Designing a minibinder for a phage-type tail protein

How can a small protein satisfy the backbone hydrogen bonds of an exposed strand while also covering the oily and polar side chains beside it? That is the problem at this site on the Siphovirus-type tail component C-terminal domain-containing protein from Heyndrickxia acidiproducens. Every structure and binding effect described here is computed, not measured.

The target sequence: MEVRAELARWTPLFHFVLEIPNGGIEFGFRQPSQIITVENPGDVSCGCRIVFRALGEVTNPELMDVSTGEYVRLNTVLTAGEEIRVYTHFAGKRVVRVQSGEEVSVFSLLDTGSTFLQLSPGTTTFRYDAAAGKELLEVSLYYRPQYLGV

The starting binder, of 91 residues: GIEVKTEIEVKEDKDKITVEGILFIKKDGEREMGEVPLLMPKEDKKNKRLMKAVIKTFELQFENEIKYSEYPKEIEEFKKDFIKILKKVLN

In silico complex, binder last:
């Protein structure tokens, strides 16, 4: 408690935030490892919402599944406060840029080699990156595990 | 040497659980801080498969940070304390 007043004078070691909204899981990541590891406790693969949020200038944000080499990359530059959200759900694939609460479809920014990443049951390990400004990139994943009825 | 401090706070109200962990490291004039907040609806504790996945995700994420950190021992000890509290809260 008494140390929190001095937080502005500390260099970040790691920062990973977990929220569980509406029975889903949301993780936000900005850390030196650039590694994101998540667990899908469901019975089947599910899609996700990937959010690339910029705290400053970020060029070509990317999220890659380490085991498969599949990735999502946006061919653009984000500035402070901007987000790009990538929805990978089977029925509802979207790519939107969000600025000041307004959404604009930007599907064309998606690199042609990108795939709509899926979370298999169990552990998935991702690496996030950027061509420039990766230390200013936050990546959040929201997903809803799916359970078979038996 | 190294000065290490940890702070782990648990708050429960009628609707939600908050767990906030902070690791402070001071060495040779350098000050570094790691932070892990968890926010969740209290009702989701009933979903035991989800709670196990939450715990495992934190464990795996700490292992990634330990692998790439200049302070692996300090993060490992913080992980043990944080995960112990998390298991107590989520059970």
């Amino acid at each position: 408690m008494e140390v929190r007043a001095e937080l502005a004078r500390w260099t970040p070691l790691f920062h990973f935030v977990l929220e569980i909204p509406n029975g889903g899981i949301e993780f936000g990541f900005r850390q030196p490892s650039q590694i994101i590891t998540v667990e899908n406790p469901g019975d089947v693969s599910c899609g996700c919402r990937i959010v690339f949020r910029a705290l400053g200038e970020v060029t070509n944000p990317e999220l890659m599944d380490v085991s498969t080499g599949e990735y999502v990359r946006l061919n653009t530059v984000l500035t402070a406060g901007e987000e790009i959200r990538v929805y990978t759900h089977f029925a509802g694939k979207r790519v939107v840029r969000v600025q000041s609460g307004e959404e604009v479809s930007v599907f064309s920014l998606l690199d042609t080699g990108s795939t709509f990443l899926q979370l298999s049951p169990g552990t998935t390990t991702f690496r996030y990156d950027a061509a420039a400004g990766k230390e200013l990139l936050e990546v959040s994943l929201y997903y809803r595990p799916q359970y078979l009825g038996v | 040497g190294i000065e290490v401090k940890t702070e782990i706070e648990v708050k429960e109200d009628k609707d939600k659980i908050t767990v906030e962990g902070i690791l402070f490291i001071k060495k040779d004039g350098e000050r570094e801080m790691g932070e892990v907040p968890l926010l969740m609806p209290k009702e989701d504790k009933k979903n035991k498969r989800l709670m196990k996945a939450v715990i495992k995700t934190f464990e795996l994420q700490f292992e990634n940070e330990i692998k790439y950190s200049e302070y692996p021992k300090e993060i490992e000890e913080f992980k043990k304390d944080f995960i112990k509290i998390l298991k107590k809260v989520l059970n």

The binder's third strand pairs with the target backbone from T11 to I20, and its second helix lies alongside. Each variant is made from the parent sequence, the best design so far.

Is this binder improved by E9A, L38K and Y71N? Binder E9 has no steady target contact, strand residue L38 rests against target L18, and loop residue Y71 touches target L13. It appears not; predicted binding worsens, and the parent sequence stays. No reliable complex emerges, though placing a charge against leucine may be costly.

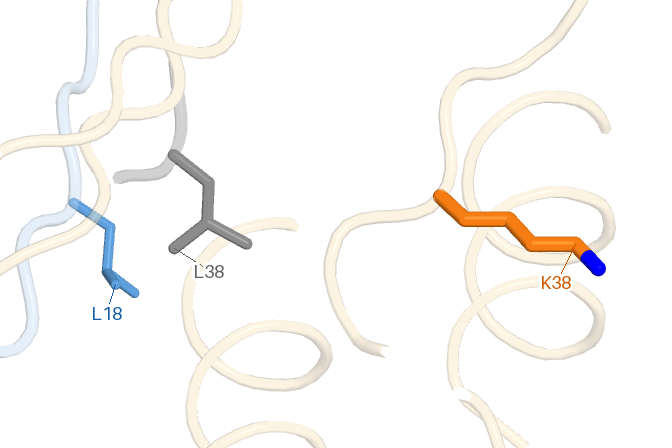
L38K overlaid on the parent's pose near target L18, with the old side chain gray, the new orange and target residues blue. Each close-up shows one of several predicted models, with close polar atoms joined by dashes; the discussion ignores those that don't recur across predictions.

Is predicted binding preserved with V36L and L50W? Strand residue V36 touches target F14 and F16, while helix residue L50 meets target I20 and I25. No, predicted binding is reduced, and both replacements are dropped. The binder's placement becomes uncertain, perhaps because larger side chains crowd the interface.

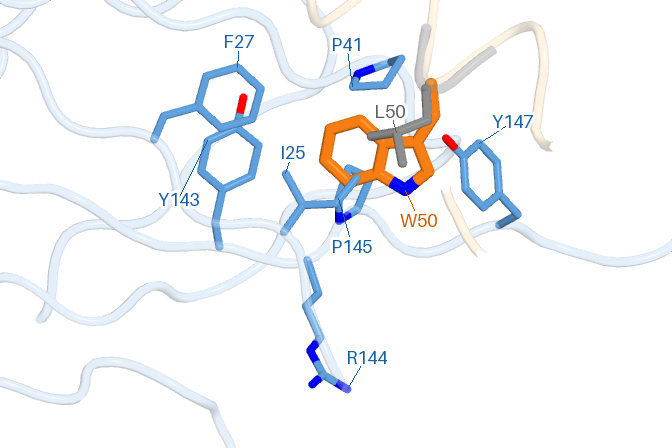
L50W near target I25, F27, P41 and Y147.

Would a variant with E32K and T57Q be expected to bind less well than the parent sequence? Strand residue E32 touches target L13; helix residue T57 touches target F27 and hydrogen-bonds to the backbone of target E39. No, it is predicted to bind better, and both are kept. Those contacts persist, while Q57 also reaches target L18 and V38 and hydrogen-bonds to target Y143. Glutamine's reach may help, though K32 could contribute.

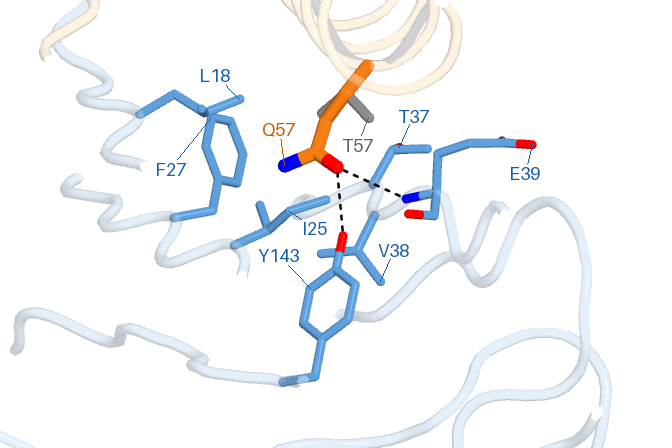
T57Q among target L18, F27, V38, E39 and Y143.

Would M40I with D44S be expected to bind better or worse than the parent sequence? These third-strand and first-helix positions both touch target I20. Neither; predicted binding is about the same, and the parent stays. Both new residues still touch I20, suggesting some tolerance here.

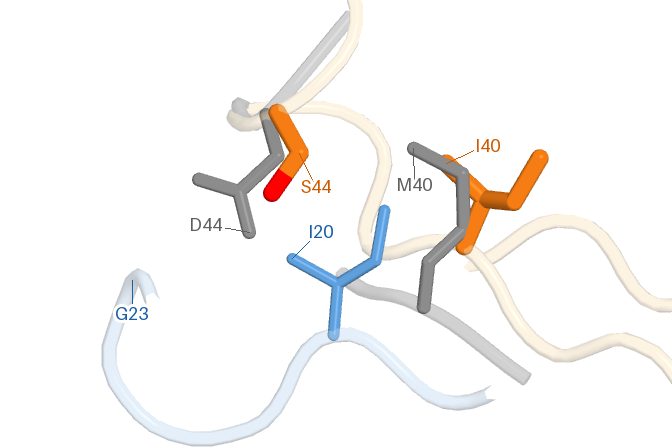
M40I and D44S beside target I20 and G23.

Would E35D make a stronger or a weaker candidate? Binder E35 pairs with the backbone of target F14 and F16 and leans on target H15. Neither; it seems equivalent in the prediction and is not adopted. The H15 contact fades, but the backbone bonds, which need no particular side chain, remain.

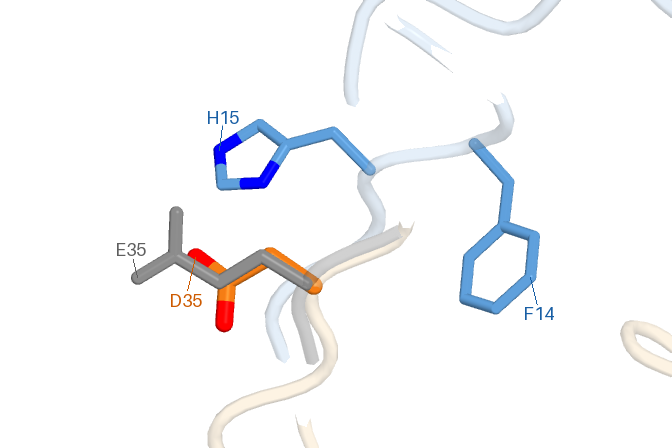
E35D beside target F14 and H15.

Is the binder improved by E35D combined with L38I and A53S? Besides E35's strand pairing, this involves L38 against target L18 and helix residue A53 against target E39 and P41. It appears so, with a large predicted gain, and all three are carried forward. D35 now hydrogen-bonds to target H15, I38 still meets L18, and S53 touches P41. Since E35D alone was neutral, the gain probably needs at least one of its companions.

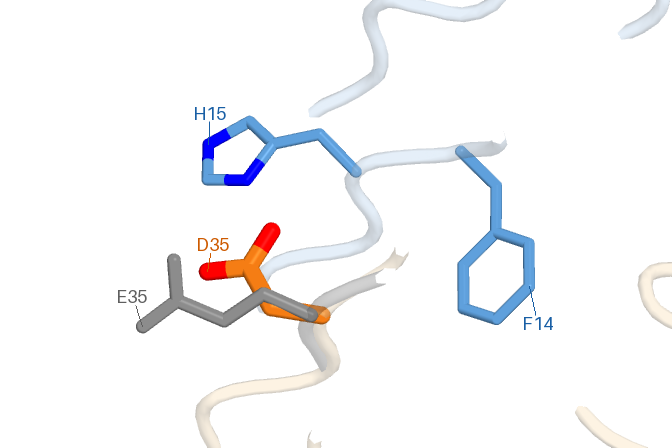
E35D in the combined variant, with target F14 and H15.

Is predicted binding preserved with E7G and K26I? First-strand E7 has no lasting target contact, and second-strand K26 lies against target W10. No, predicted binding is greatly reduced, and neither is kept. No dependable arrangement is found; glycine may loosen the binder's sheet, or isoleucine may suit W10 poorly.

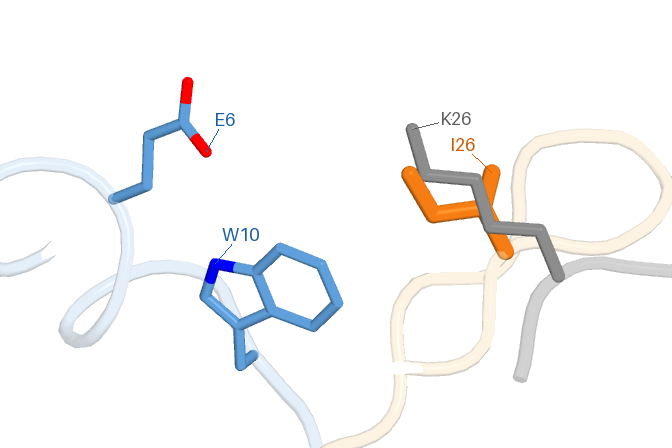
K26I near target E6 and W10.

Would the Q61N variant be predicted to bind less well than the parent sequence? Helix residue Q61 touches target F16 and F29 and hydrogen-bonds to the backbone of target I35 and T37. No, it is expected to bind better and becomes the parent. N61 gives up the I35 bond, keeps the other contacts and settles against T37. The shorter amide may fit this space more comfortably.

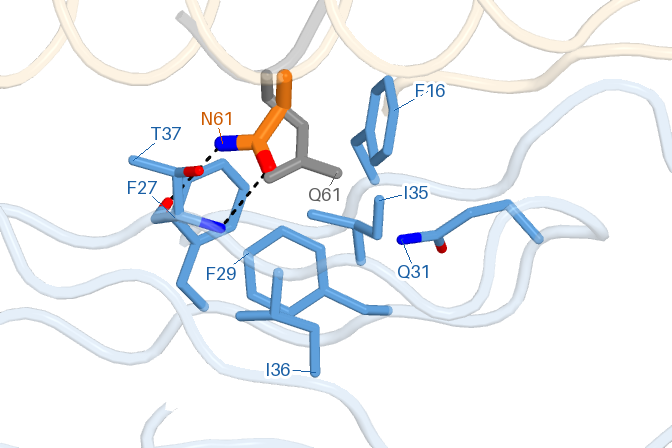
Q61N among target F16, F29, I35 and T37.

Would V36E with I75V be expected to bind better or worse? Binder V36 covers target F14 and F16, and third-helix I75 also meets F14. Far worse, by the prediction, so the parent sequence stands. The binder shifts, with V75 still touching F14 but E36 touching only F16. A carboxylate probably suits this aromatic patch badly, though its effect is not isolated.

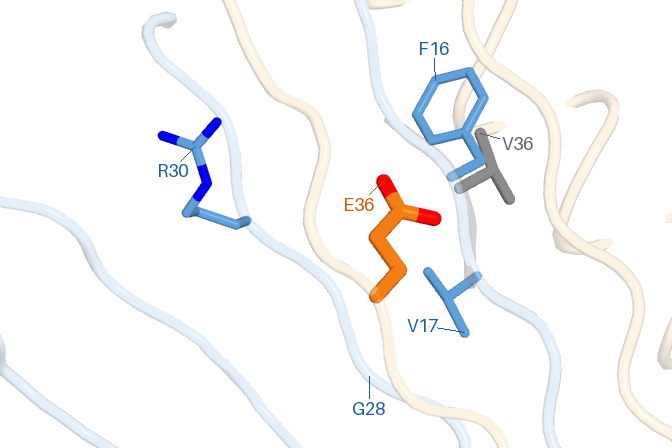
V36E near target F16, V17 and R30, with the old binder overlaid on the new pose.

Would D35Q, F62Q and I75V make a stronger or a weaker candidate? Binder D35 pairs with the target strand, helix residue F62 touches target F14 and F16, and I75 meets F14. Much weaker, the prediction suggests, and none is kept. Q35 retains the pairing and touches target H15, and V75 still meets F14, but Q62 only grazes F14. Lost hydrophobic cover is a plausible cause.

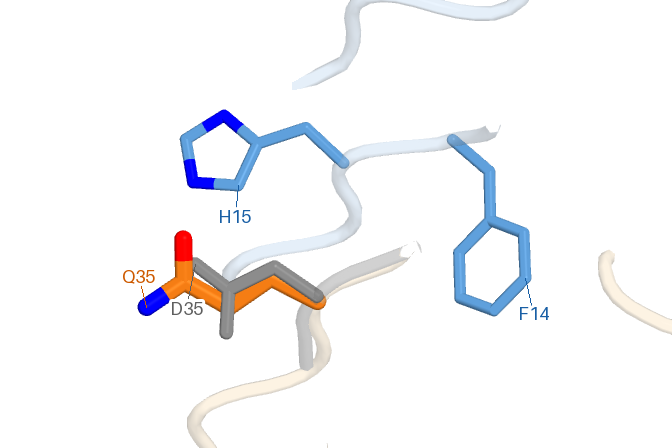
D35Q beside target F14 and H15.

Is the binder improved by P41A, L50E and M51Q? Binder P41 and L50 touch target I20, L50 also meets target I25, and M51 just brushes I20. It appears not; predicted binding worsens sharply, and the parent stays. The complex is too uncertain to interpret, although glutamate beside isoleucines is a likely liability.

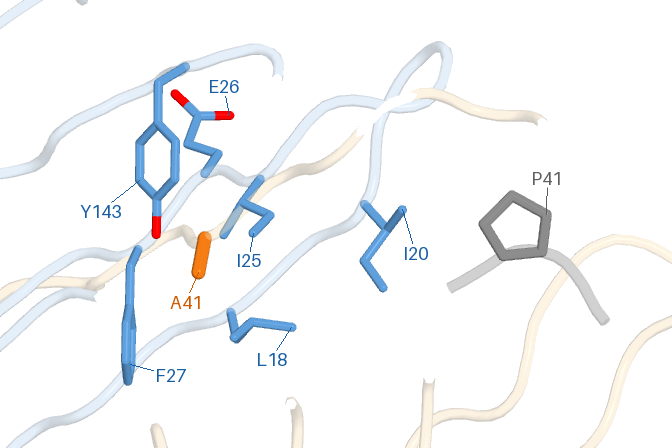
P41A overlaid on the parent's pose near target L18, I20 and I25.

Is predicted binding preserved with P37A and L50M? Binder P37 touches target V17 and pairs with the backbone of target L18, while L50 covers target I20 and I25. Preserved and improved, according to the prediction, so both join the parent sequence. A37 adds a backbone hydrogen bond to target F16, and M50 keeps leucine's contacts. Alanine supplies the backbone NH that proline lacks, a plausible benefit, though methionine may share the credit.

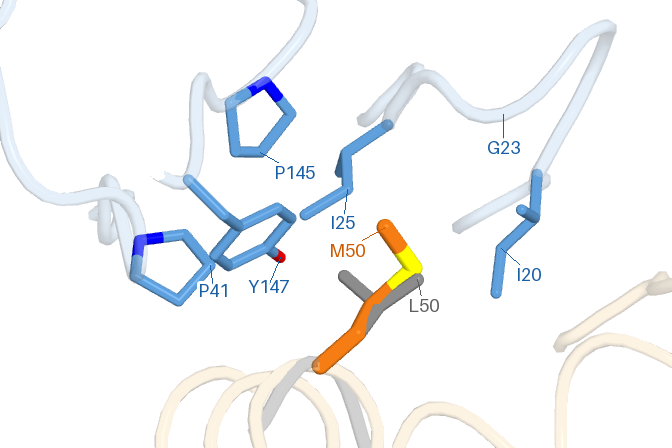
L50M near target I20, I25 and P41.

Would a variant with I25M, D35Y and F58V be expected to bind less well than the parent sequence? Second-strand I25 touches target L13, D35 bonds to target H15 and the adjoining backbone, and helix residue F58 covers target F16 and L18. Yes, far less well in the prediction, and all are discarded. No trustworthy placement results; valine might leave a cavity, but the cause is unresolved.

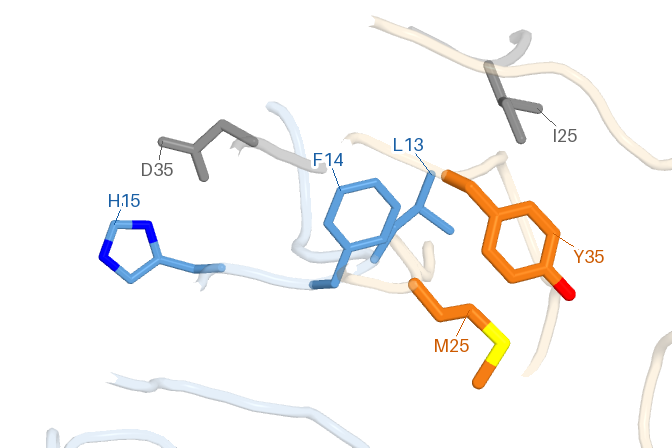
D35Y and I25M overlaid on the parent's pose near target L13, F14 and H15.

Would A37V with N61Q be predicted to bind better or worse? Binder A37 pairs with target F16 and L18, while N61 sits against target F16, F29 and T37. Far worse, as modelled, so neither is adopted. Both positions keep their contacts and Q61 adds target F27, while binder V36 loses target F14. These changes hardly explain so large a drop, though it agrees with the earlier preference for asparagine.

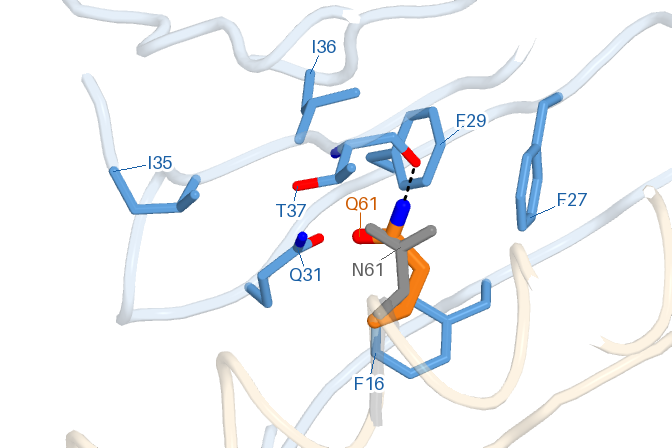
N61Q among target F16, F27, F29 and T37.

Would K56E and E65I make a stronger or a weaker candidate? On the second helix, K56 forms a salt bridge with target E39, and E65 touches target F14 and hydrogen-bonds to target Q31 and S33. Much weaker, it seems from the computation, and the parent stays. With no reliable structure, charge repulsion at E39 and lost hydrogen bonds remain only likely explanations.

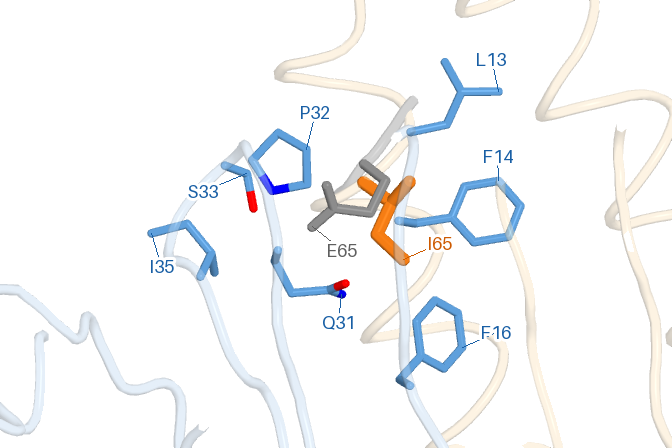
E65I overlaid on the parent's pose near target F14, Q31 and S33.

Is the binder improved by F24K, R49F and N61Y? Strand residue F24 touches target W10, helix residue R49 forms a salt bridge with target D43, and N61 bonds to the backbone of target T37. It appears not; predicted binding worsens greatly, and none is kept. The binder finds no convincing position. Tyrosine may be too bulky here, while the other replacements remove an aromatic ring and a charge partner.

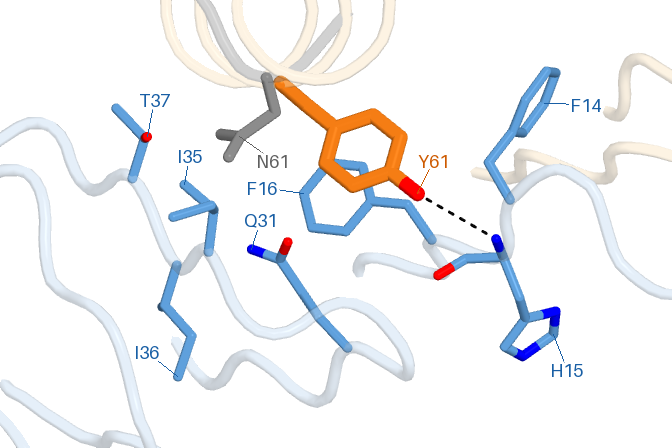
N61Y near target F16, Q31, I35 and T37.

The best design carries E32K, E35D, P37A, L38I, L50M, A53S, T57Q and Q61N. Its interface is confidently modelled, and it is predicted to bind far better than the start.

Its sequence: GIEVKTEIEVKEDKDKITVEGILFIKKDGERKMGDVAILMPKEDKKNKRMMKSVIKQFELNFENEIKYSEYPKEIEEFKKDFIKILKKVLN

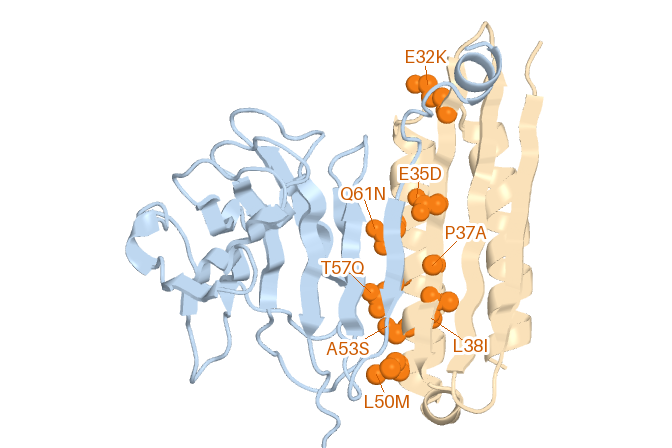
The final complex, with the target pale blue, the binder pale orange and side chains changed from the start as orange spheres.

The predictions favor a binder strand, spanning positions 31 to 39, that pairs with the target backbone, with alanine at 37 and isoleucine at 38 in the best combination. They favor hydrophobic cover for target F14, F16 and L18 from binder V36, F58, F62 and I75, and a flexible nonpolar residue at 50 against target I20 and I25.

Along the binder's second helix, they favor polar side chains of suitable reach: a long amide at 57, a short one at 61, positive charges at 49 and 56 facing target D43 and E39, and a hydrogen-bonding residue at 65. They disfavor charges on the oily patches, large aromatics at 50 or 61, and loss of the rings at 58 or 62. Among the gains, only Q61N is isolated; the other preferences are inferred from replacements made together.